The target was a DUF5615 domain-containing protein from Kosakonia, possibly just one domain of it: MTSNKRWLSFILAEEGTFDALLCKFERAFQQPLICRDDKGRYIARAVCQDFEIQVIDKQDRLSELLCDEHYVLDVIIASDDHFNEAFEARIKALLSDHAIQWTRRRWAPHSLS

The starting binder was an antibody Fv with these heavy and light chains: VH: EVQLEQSGAELMKPGASVKISCKATGYDIGFLEMEWIKQRPGHSLEWIGEINTRFGSGYYNEKVKGKVTFTADASSNTAYMQLSSLTSEDSAVYYCARGDWALDYWGQGTTLTVSS VL: DIELTQSPATLSVTPGDSVSLSCRASQSGNIILHWYQQKSHESPRLLIKYNSKLESGIPSRFSGSGSGTDFTLSINSVETEDFGVYFCQQSLQDPLTFGGGTKLDIK

A model of the two together, with the target as the first chain:
């Protein structure tokens, strides 16, 4: 049986610090976010009951240029049970209820080949 | 290799409807959303919208609300765009495209001519 | 909607020249920009993504730069296969929008 992960990704429109953003996500998802330095970029992760999230800092410190990139939320599902319109709407509502703003979202497979 | 093959050119009369197909090979269209783009002579490329091909939901540019409908058929790995109530403003080349955030694969385009 | 204004509309050059194509966004703040090439009677081809990342298989004479509202596609030593139209496109927010294009012609 092949298990395919999928990502629902959001470009976030948040202006505050990474730490302030993480506080919003901890309230929204009711899970602690564990921050790690991933090759010069901070990534904060939480495991929810039936999916995972990661929040990616906009600063890439290994780049010789400071980029004005956006914060990113990835919602990672382990099965297609959540690959549907209802789950997407649930995540959007959760972001809206906690004043987490975003400009664009996309579904993508995590890594299939 | 990934390829997007579109249906052939269409010559249509005003008021008609047309359905353009985009058949994917080399990947399952349910893996990525499919984008649709319009290009009229002398105009910029225009994003029409996208379809999540797994659950069949379309996300449309507000400017085309009511004109365009996206569908997909998983068994044939094909996405479709239907244009209704055709006018001369609909004469253009239409592309399907896919990509993560940038559009890395494009169909060959389908020329639609609407003339009275 | 984010408008993208490309200039010049047409640029006539001789093979071997180096050129820069401009794309200007109607609003500032973290534009995510991509560049495409379209040759006559062909579909667009992705050249540069995320402002400056060269797409796999694209010659290194192409490069992208810029920030804020001003973005540039550079072609170092233009070759005969480079003639065509170049479009910028933003993916920061819906609706996705494209610039009007710059036509690169042989002089």
């Amino acid at each position: 049986m092949t298990s395919n992960k999928r990502w629902l990704s959001f470009i976030l429109a948040e202006e505050g610090t990474f730490d302030a953003l993480l506080c919003k996500f901890e309230r929204a998802f009711q899970q602690p976010l564990i921050c790690r330095d991933d090759k010069g970029r901070y990534i904060a992760r939480a495991v929810c009951q039936d999916f995972e999230i990661q929040v990616i800092d906009k600063q890439d410190r290994l780049s010789e240029l400071l980029c004005d990139e956006h914060y990113v939320l990835d919602v990672i599902i382990a099965s297609d049970d959540h690959f549907n319109e209802a789950f997407e709407a649930r995540i959007k509502a959760l972001l809206s209820d906690h004043a987490i703003q975003w400009t664009r979202r996309r579904w993508a497979p995590h890594s299939l080949s | 290799e990934v390829q997007l093959e579109q249906s052939g050119a269409e010559l249509m009369k005003p008021g008609a409807s047309v359905k353009i197909s985009c058949k994917a090979t080399g990947y399952d269209i349910g893996f990525l959303e499919m984008e649709w783009i319009k290009q009229r002579p002398g105009h910029s490329l225009e994003w029409i919208g996208e379809i999540n091909t797994r659950f069949g939901s379309g996300y449309y540019n507000e400017k085309v609300k009511g004109k365009v409908t996206f569908t997909a058929d998983a068994s044939s790995n094909t996405a479709y765009m239907q244009l209704s109530s055709l006018t001369s403003e609909d004469s253009a080349v239409y592309y399907c495209a896919r990509g993560d955030w940038a559009l890395d694969y494009w169909g060959q385009g389908t020329t639609l001519t609407v003339s009275s | 909607d984010i408008e993208l204004t490309q200039s010049p509309a047409t640029l006539s050059v001789t093979p071997g020249d180096s050129v820069s194509l401009s794309c200007r966004a109607s609003q500032s703040g973290n534009i995510i920009l991509h560049w495409y090439q379209q040759k006559s009677h062909e579909s667009p081809r992705l050249l540069i993504k995320y402002n400056s990342k060269l797409e796999s298989g694209i010659p290194s004479r192409f490069s992208g730069s810029g920030s804020g509202t001003d973005f540039t596609l550079s072609i170092n030593s233009v070759e005969t296969e480079d003639f065509g139209v170049y479009f910028c496109q933003q993916s920061l927010q819906d609706p996705l929008t494209f610039g009007g294009g710059t036509k690169l012609d042989i002089k």

The site took in strand residues R6, S9, I11 and T103 through A108, helix residues D80, E85, E88 and K92, and loops bearing H70, F83, N84 and P109 through L112. Bare residue names like these belong to the target. Antibody residues carry H: or L: for the heavy or light chain, numbered sequentially along each.

Every structure and every change in binding here was computed, and none was measured. Each candidate was made from the best design so far, its parent, and compared with it. At the outset, the prediction could not place the antibody on the target with any confidence.

We begin with H:L32N, in CDR-H1, which came out behind in the prediction. It exchanged a greasy side chain for a polar amide, but neither version had a dependable binding mode, so there were no contacts to explain the result. Leucine stayed.

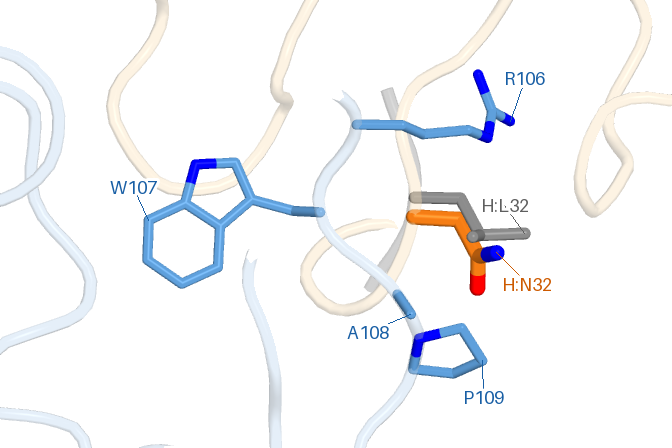
H:L32N near target R106, W107, A108 and P109, with the old side chain in gray, the new one in orange and target residues in blue. Dashes in these pictures mark polar contacts in a single prediction; the text counts only contacts that most of the models share.

On the light chain, L:L92M in CDR-L3 was about level with the parent by the score. Methionine is a more flexible hydrophobe of similar size, and the antibody's placement remained uncertain with either. The mutation was not kept.

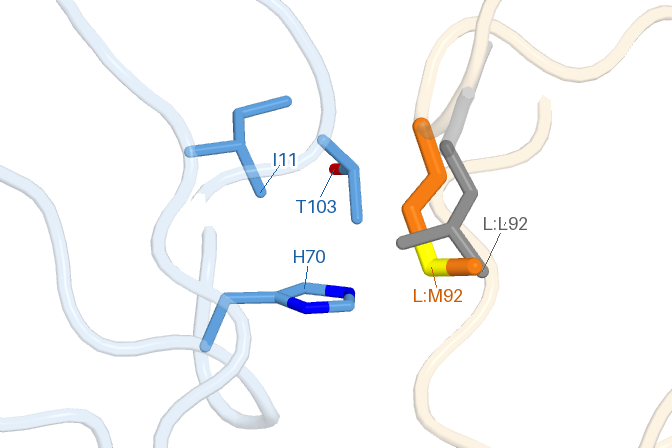
L:L92M with target I11, H70 and T103.

The pair H:I29S/H:E50L was predicted to boost binding. With it, the antibody settled into a credible pose. H:S29 in CDR-H1 grazed the target's L112, and H:L50 in CDR-H2 lay at the edge of R104 and R105. Such light contacts hardly explain the gain, and removing an acid near two arginines is not an obvious way to help. The mutations may have acted through loop shape, though their effects could not be separated. Both went into the new parent.

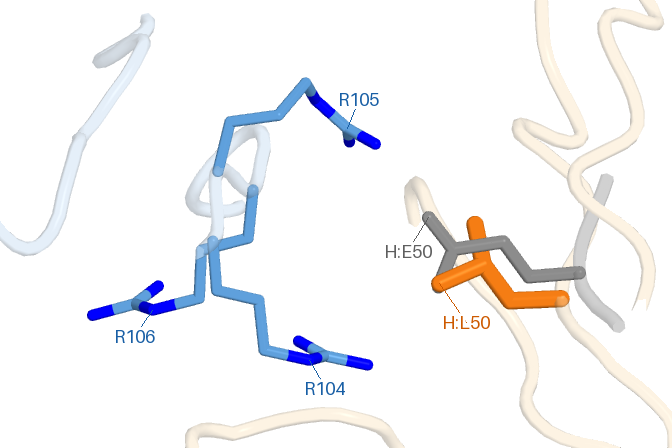
H:E50L with target R104, R105 and R106.

Next door in CDR-H1, H:G30S left predicted binding essentially unchanged. Glycine had only brushed P109, and serine brushed both P109 and R6. This fringe position seemed to have room for a small side chain but little use for it, and glycine was retained.

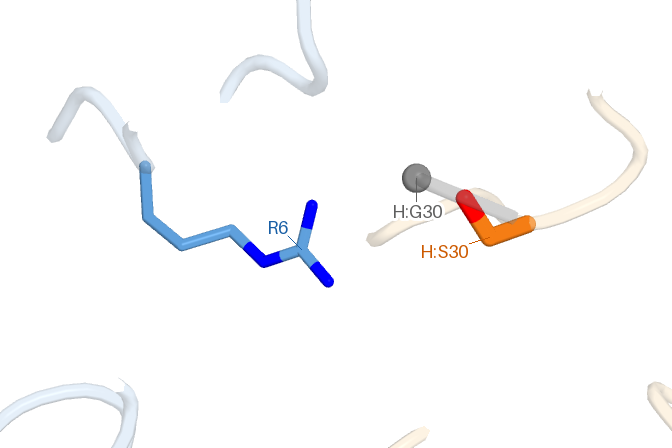
H:G30S beside target R6, with the old binder laid onto the new pose.

H:E33S/H:R54S came out far behind in the prediction. In the parent, H:E33 of CDR-H1 formed a salt bridge with R105, hydrogen-bonded to the backbone of W107 and rested against that tryptophan. H:R54 of CDR-H2 paired with D80 and leaned on F83, though it also sat near the like charge of R6. With two short serines, the pose was no longer reliable. Lost charge pairing was a plausible cause, but this candidate could not say which loss mattered, and it was dropped.

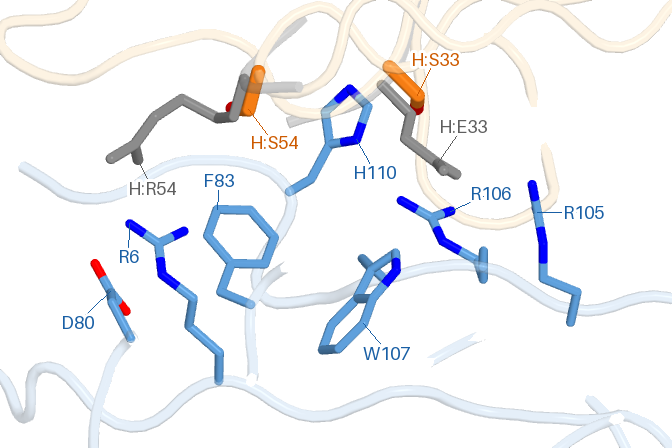
H:E33S/H:R54S among target R6, D80, F83, R105, R106, W107 and H110.

Back in CDR-L3, L:L96W was inferior by the score. Leucine had lain against R104, whose long hydrocarbon stem offers a surface for nonpolar packing. With tryptophan the prediction lost its hold on the complex, perhaps because the rigid double ring was too large for that space. Leucine remained.

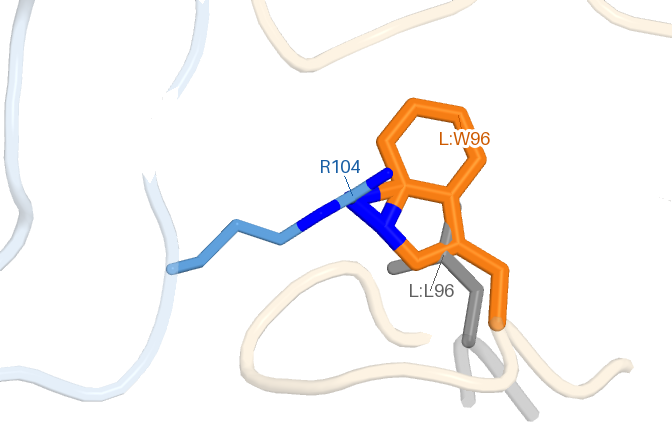
L:L96W next to target R104.

Then came H:R54F, which roughly tied with the parent in the prediction. Phenylalanine kept the contact with F83, giving up both the salt bridge to D80 and the unfavorable closeness to R6. Nearby, H:S57 lost its contact with E85. The attraction and repulsion may have roughly cancelled; in any case, the D80 salt bridge looked dispensable when F83 stayed covered. Arginine was left in place.

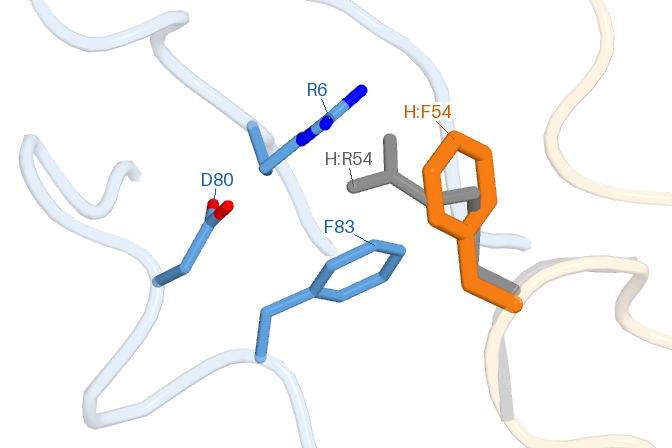
H:R54F with target R6, D80 and F83.

H:D100E/L:Q93A, one mutation in each CDR3, was predicted to diminish binding. H:D100 had been just within reach of R106, while L:Q93 lay against T103. The first mutation lengthened an acid and the second cut glutamine back to a methyl group, after which the binding mode became uncertain. Either a misplaced carboxylate or lost packing could have been responsible. Neither mutation was adopted.

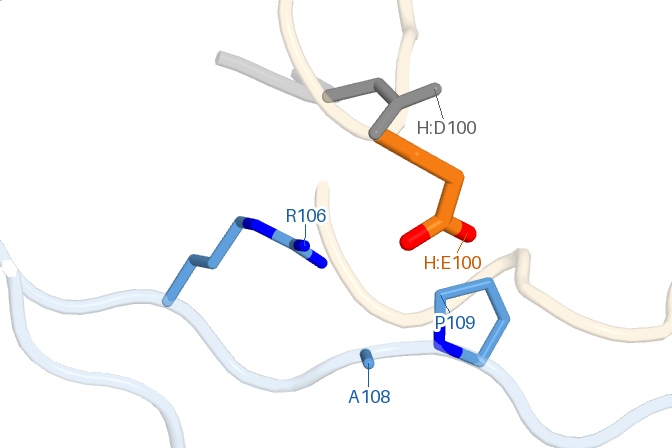
H:D100E near target R106, A108 and P109, with the variant laid onto the earlier design's pose.

By the score, H:F31Y/H:F55R was far inferior. H:F31 had made only glancing contact with P109, whereas H:F55 in CDR-H2 nestled against F83, N84, E85 and W107. The candidate could not be docked convincingly. Putting a charge where a ring had met two target aromatics was the likelier culprit, although the added hydroxyl at H:31 could not be cleared. Both phenylalanines stayed.

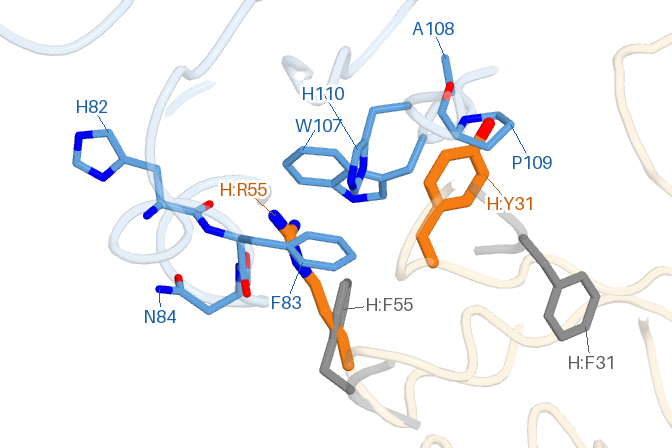
H:F31Y/H:F55R with target H82, F83, N84, W107, A108, P109 and H110, the variant laid onto the earlier design's pose.

In another combination, H:F55R/H:D100W fell far behind in the prediction. It removed the same aromatic packing and replaced the small acid near R106 with a bulky ring, and again no trustworthy pose emerged. Two large setbacks sharing H:F55R suggested that the F83 and W107 patch preferred a hydrophobic partner, even with acidic E85 nearby. That mutation was never tested alone, however. The parent stood.

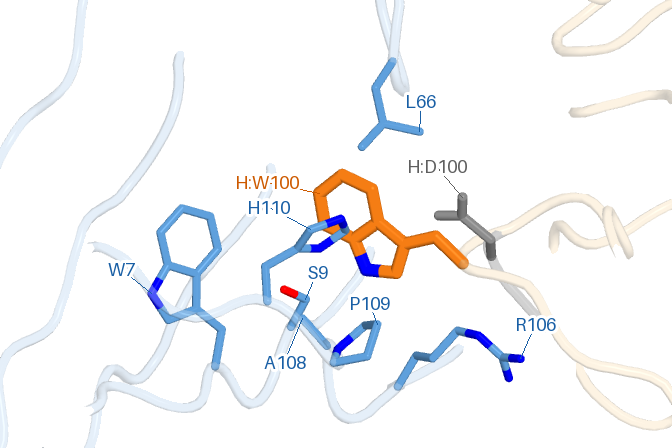
H:D100W with target W7, S9, L66, R106, A108, P109 and H110.

Staying in CDR-H2, H:N52I was predicted to boost binding by a large margin. Asparagine had skimmed F83 and W107, and isoleucine made similarly light contact with E88, R105 and W107. The clearer changes were elsewhere: H:L32 now rested against R6 and H:Y59 gained a hydrogen bond to K92, while H:S57 lost its contact with E85. A compact hydrophobe may have suited the surroundings of W107 better than an amide, letting neighboring residues settle more favorably. This candidate became the parent.

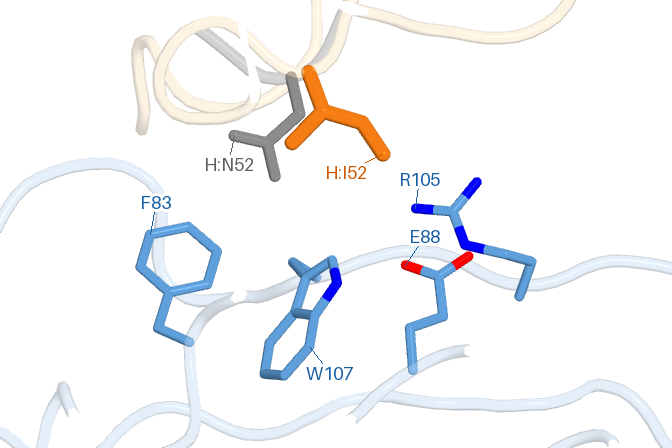
H:N52I with target F83, E88, R105 and W107.

At the same position, H:I52Y came out far behind in the prediction. Tyrosine did press against W107, and the complex gained contacts between H:S57 and E85 and between L:N30 and H70, plus a salt bridge from L:D94 to R105. But H:E33 lost both its R105 salt bridge and its hydrogen bond to the W107 backbone, and H:W101 came away from S9. The larger ring apparently shifted the interface, and the new contacts did not repay those losses. Isoleucine was kept.

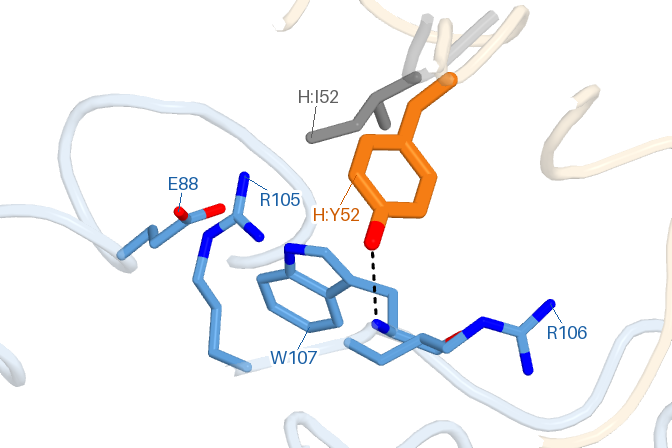
H:I52Y with target E88, R105, R106 and W107.

In CDR-H3, H:W101Q made little difference to the score. Tryptophan had spread across S9, I11, R104, R105 and R106, while glutamine only just reached I11, R104 and R106. The backbone hydrogen bond to R106 passed from H:G99 to H:D100, H:Y59 gained packing against E88, and H:L32 lost it against R6. Those adjustments may have compensated, but the contacts do not fully explain the tie. A residue with a broad footprint need not be essential. Tryptophan was carried on.

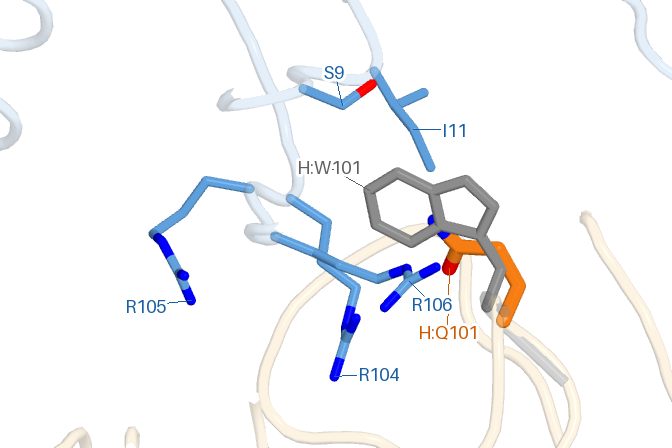
H:W101Q with target S9, I11, R104, R105 and R106.

H:L32N then returned on the current parent, and came out ahead in the prediction. Leucine had lain against R6, F83, W107, A108 and P109, with a backbone hydrogen bond to H110. Asparagine kept the packing against F83 and W107 and made hydrogen bonds to R6 and the backbone of P109. H:D100 also gained contact with H110. The same mutation had fallen behind in the starting antibody, so its value depended on context: presumably the amide paid off only once the loop was held near suitable partners. It joined the parent.

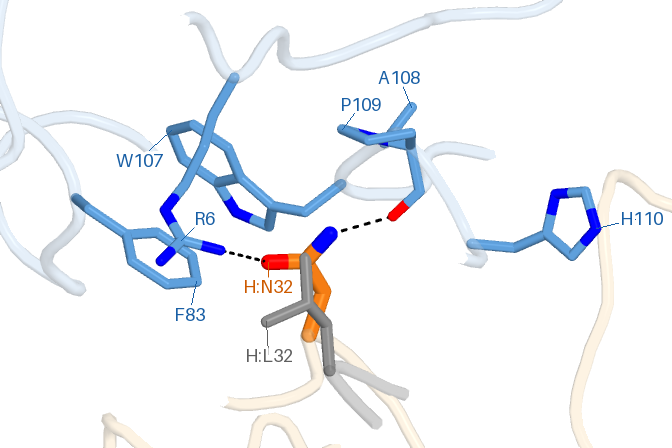
H:L32N with target R6, F83, W107, A108, P109 and H110.

H:D100R/L:D94S was predicted to diminish binding sharply. By now H:D100 formed a salt bridge with R106 and touched H110, while L:D94 formed one with R104. The candidate reversed one charge and erased the other, and its placement became unreliable. That fitted a basic strand needing acidic partners, though the blame could not be divided. Both aspartates stayed.

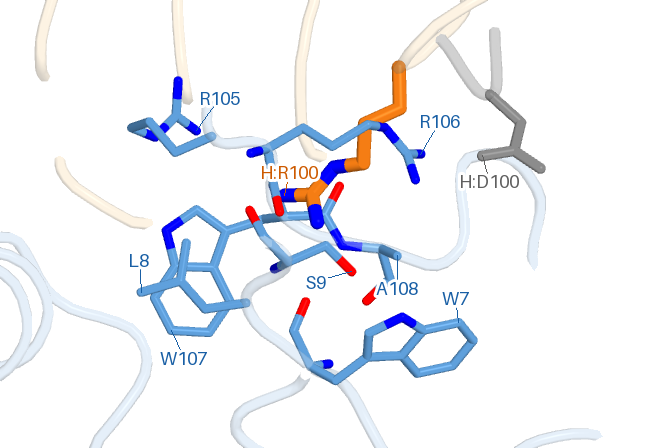
H:D100R with target W7, L8, S9, R105, R106, W107 and A108, the variant laid onto the earlier design's pose.

Removing a single hydroxyl, H:Y59F proved inferior by the score. This CDR-H2 tyrosine had hydrogen-bonded to E88 and K92 while lying against R105. Phenylalanine only grazed the three, and L:Q93 lost its contact with T103. A hydroxyl can both donate and accept hydrogen bonds, which probably made it a good match for an acid and a base together. Tyrosine was retained.

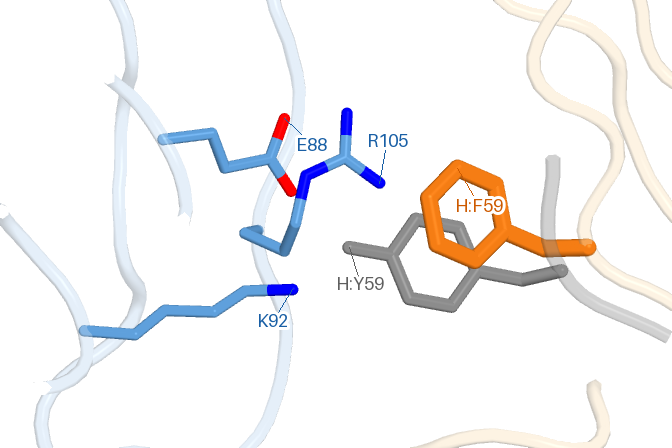
H:Y59F with target E88, K92 and R105.

With H:E33L, the design landed far behind in the prediction. Glutamate had held the R105 salt bridge and the W107 backbone hydrogen bond while fitting against R106 and W107. Leucine offered similar bulk but neither polar interaction, and the pose could no longer be trusted. This single mutation pointed to the carboxylate itself, in line with the setbacks when serine stood here and when H:I52Y broke the same bonds. Glutamate stayed.

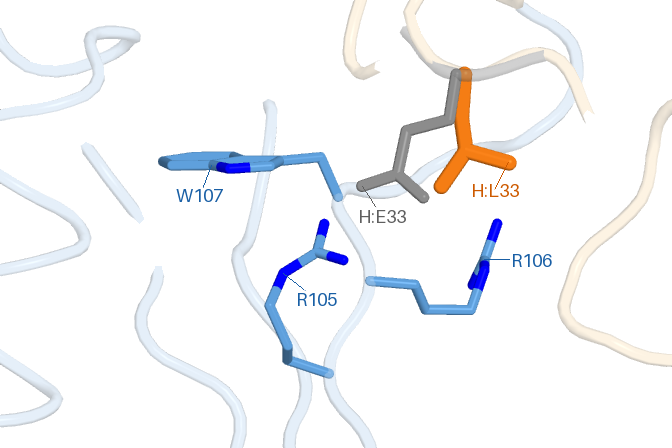
H:E33L with target R105, R106 and W107, the variant laid onto the earlier design's pose.

The best design overall carried H:I29S/H:L32N/H:E50L/H:N52I with the light chain unchanged. It came out far ahead of the start in the prediction, with a confidently modelled interface.

Its sequences were: VH: EVQLEQSGAELMKPGASVKISCKATGYDSGFNEMEWIKQRPGHSLEWIGLIITRFGSGYYNEKVKGKVTFTADASSNTAYMQLSSLTSEDSAVYYCARGDWALDYWGQGTTLTVSS VL: DIELTQSPATLSVTPGDSVSLSCRASQSGNIILHWYQQKSHESPRLLIKYNSKLESGIPSRFSGSGSGTDFTLSINSVETEDFGVYFCQQSLQDPLTFGGGTKLDIK

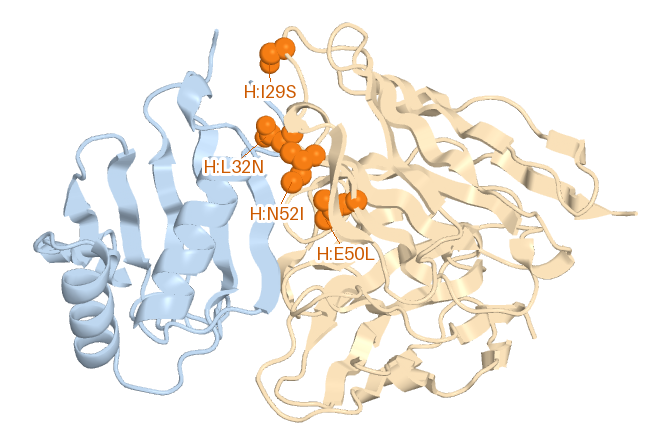
The whole final complex, with the target in pale blue, the binder in pale orange and side chains that differ from the start as orange spheres.

So what did this target want? Above all, the predictions favored acids facing its run of arginines. H:E33 against R105 and the W107 backbone had the firmest support. H:D100 paired with R106, and L:D94 and the untested H:E35 with R104, although the aspartates were only ever changed alongside other residues.

Around F83 and W107, the predictions favored hydrophobic side chains of the right size: a compact isoleucine at H:52 and, on less direct evidence, phenylalanine at H:55. Bordering that patch, they favored hydrogen bonders, with tyrosine at H:59 for E88 and K92 and, once the pose was established, asparagine at H:32 for R6 and the P109 backbone. H:30, H:54 and H:101 each tolerated the single substitution tried there, without gain.

The changes to avoid, by these predictions, were removing the acids that met the arginines, stripping the hydroxyl from H:59, putting large rings at H:52 or L:96 and, probably, placing a positive charge at H:55.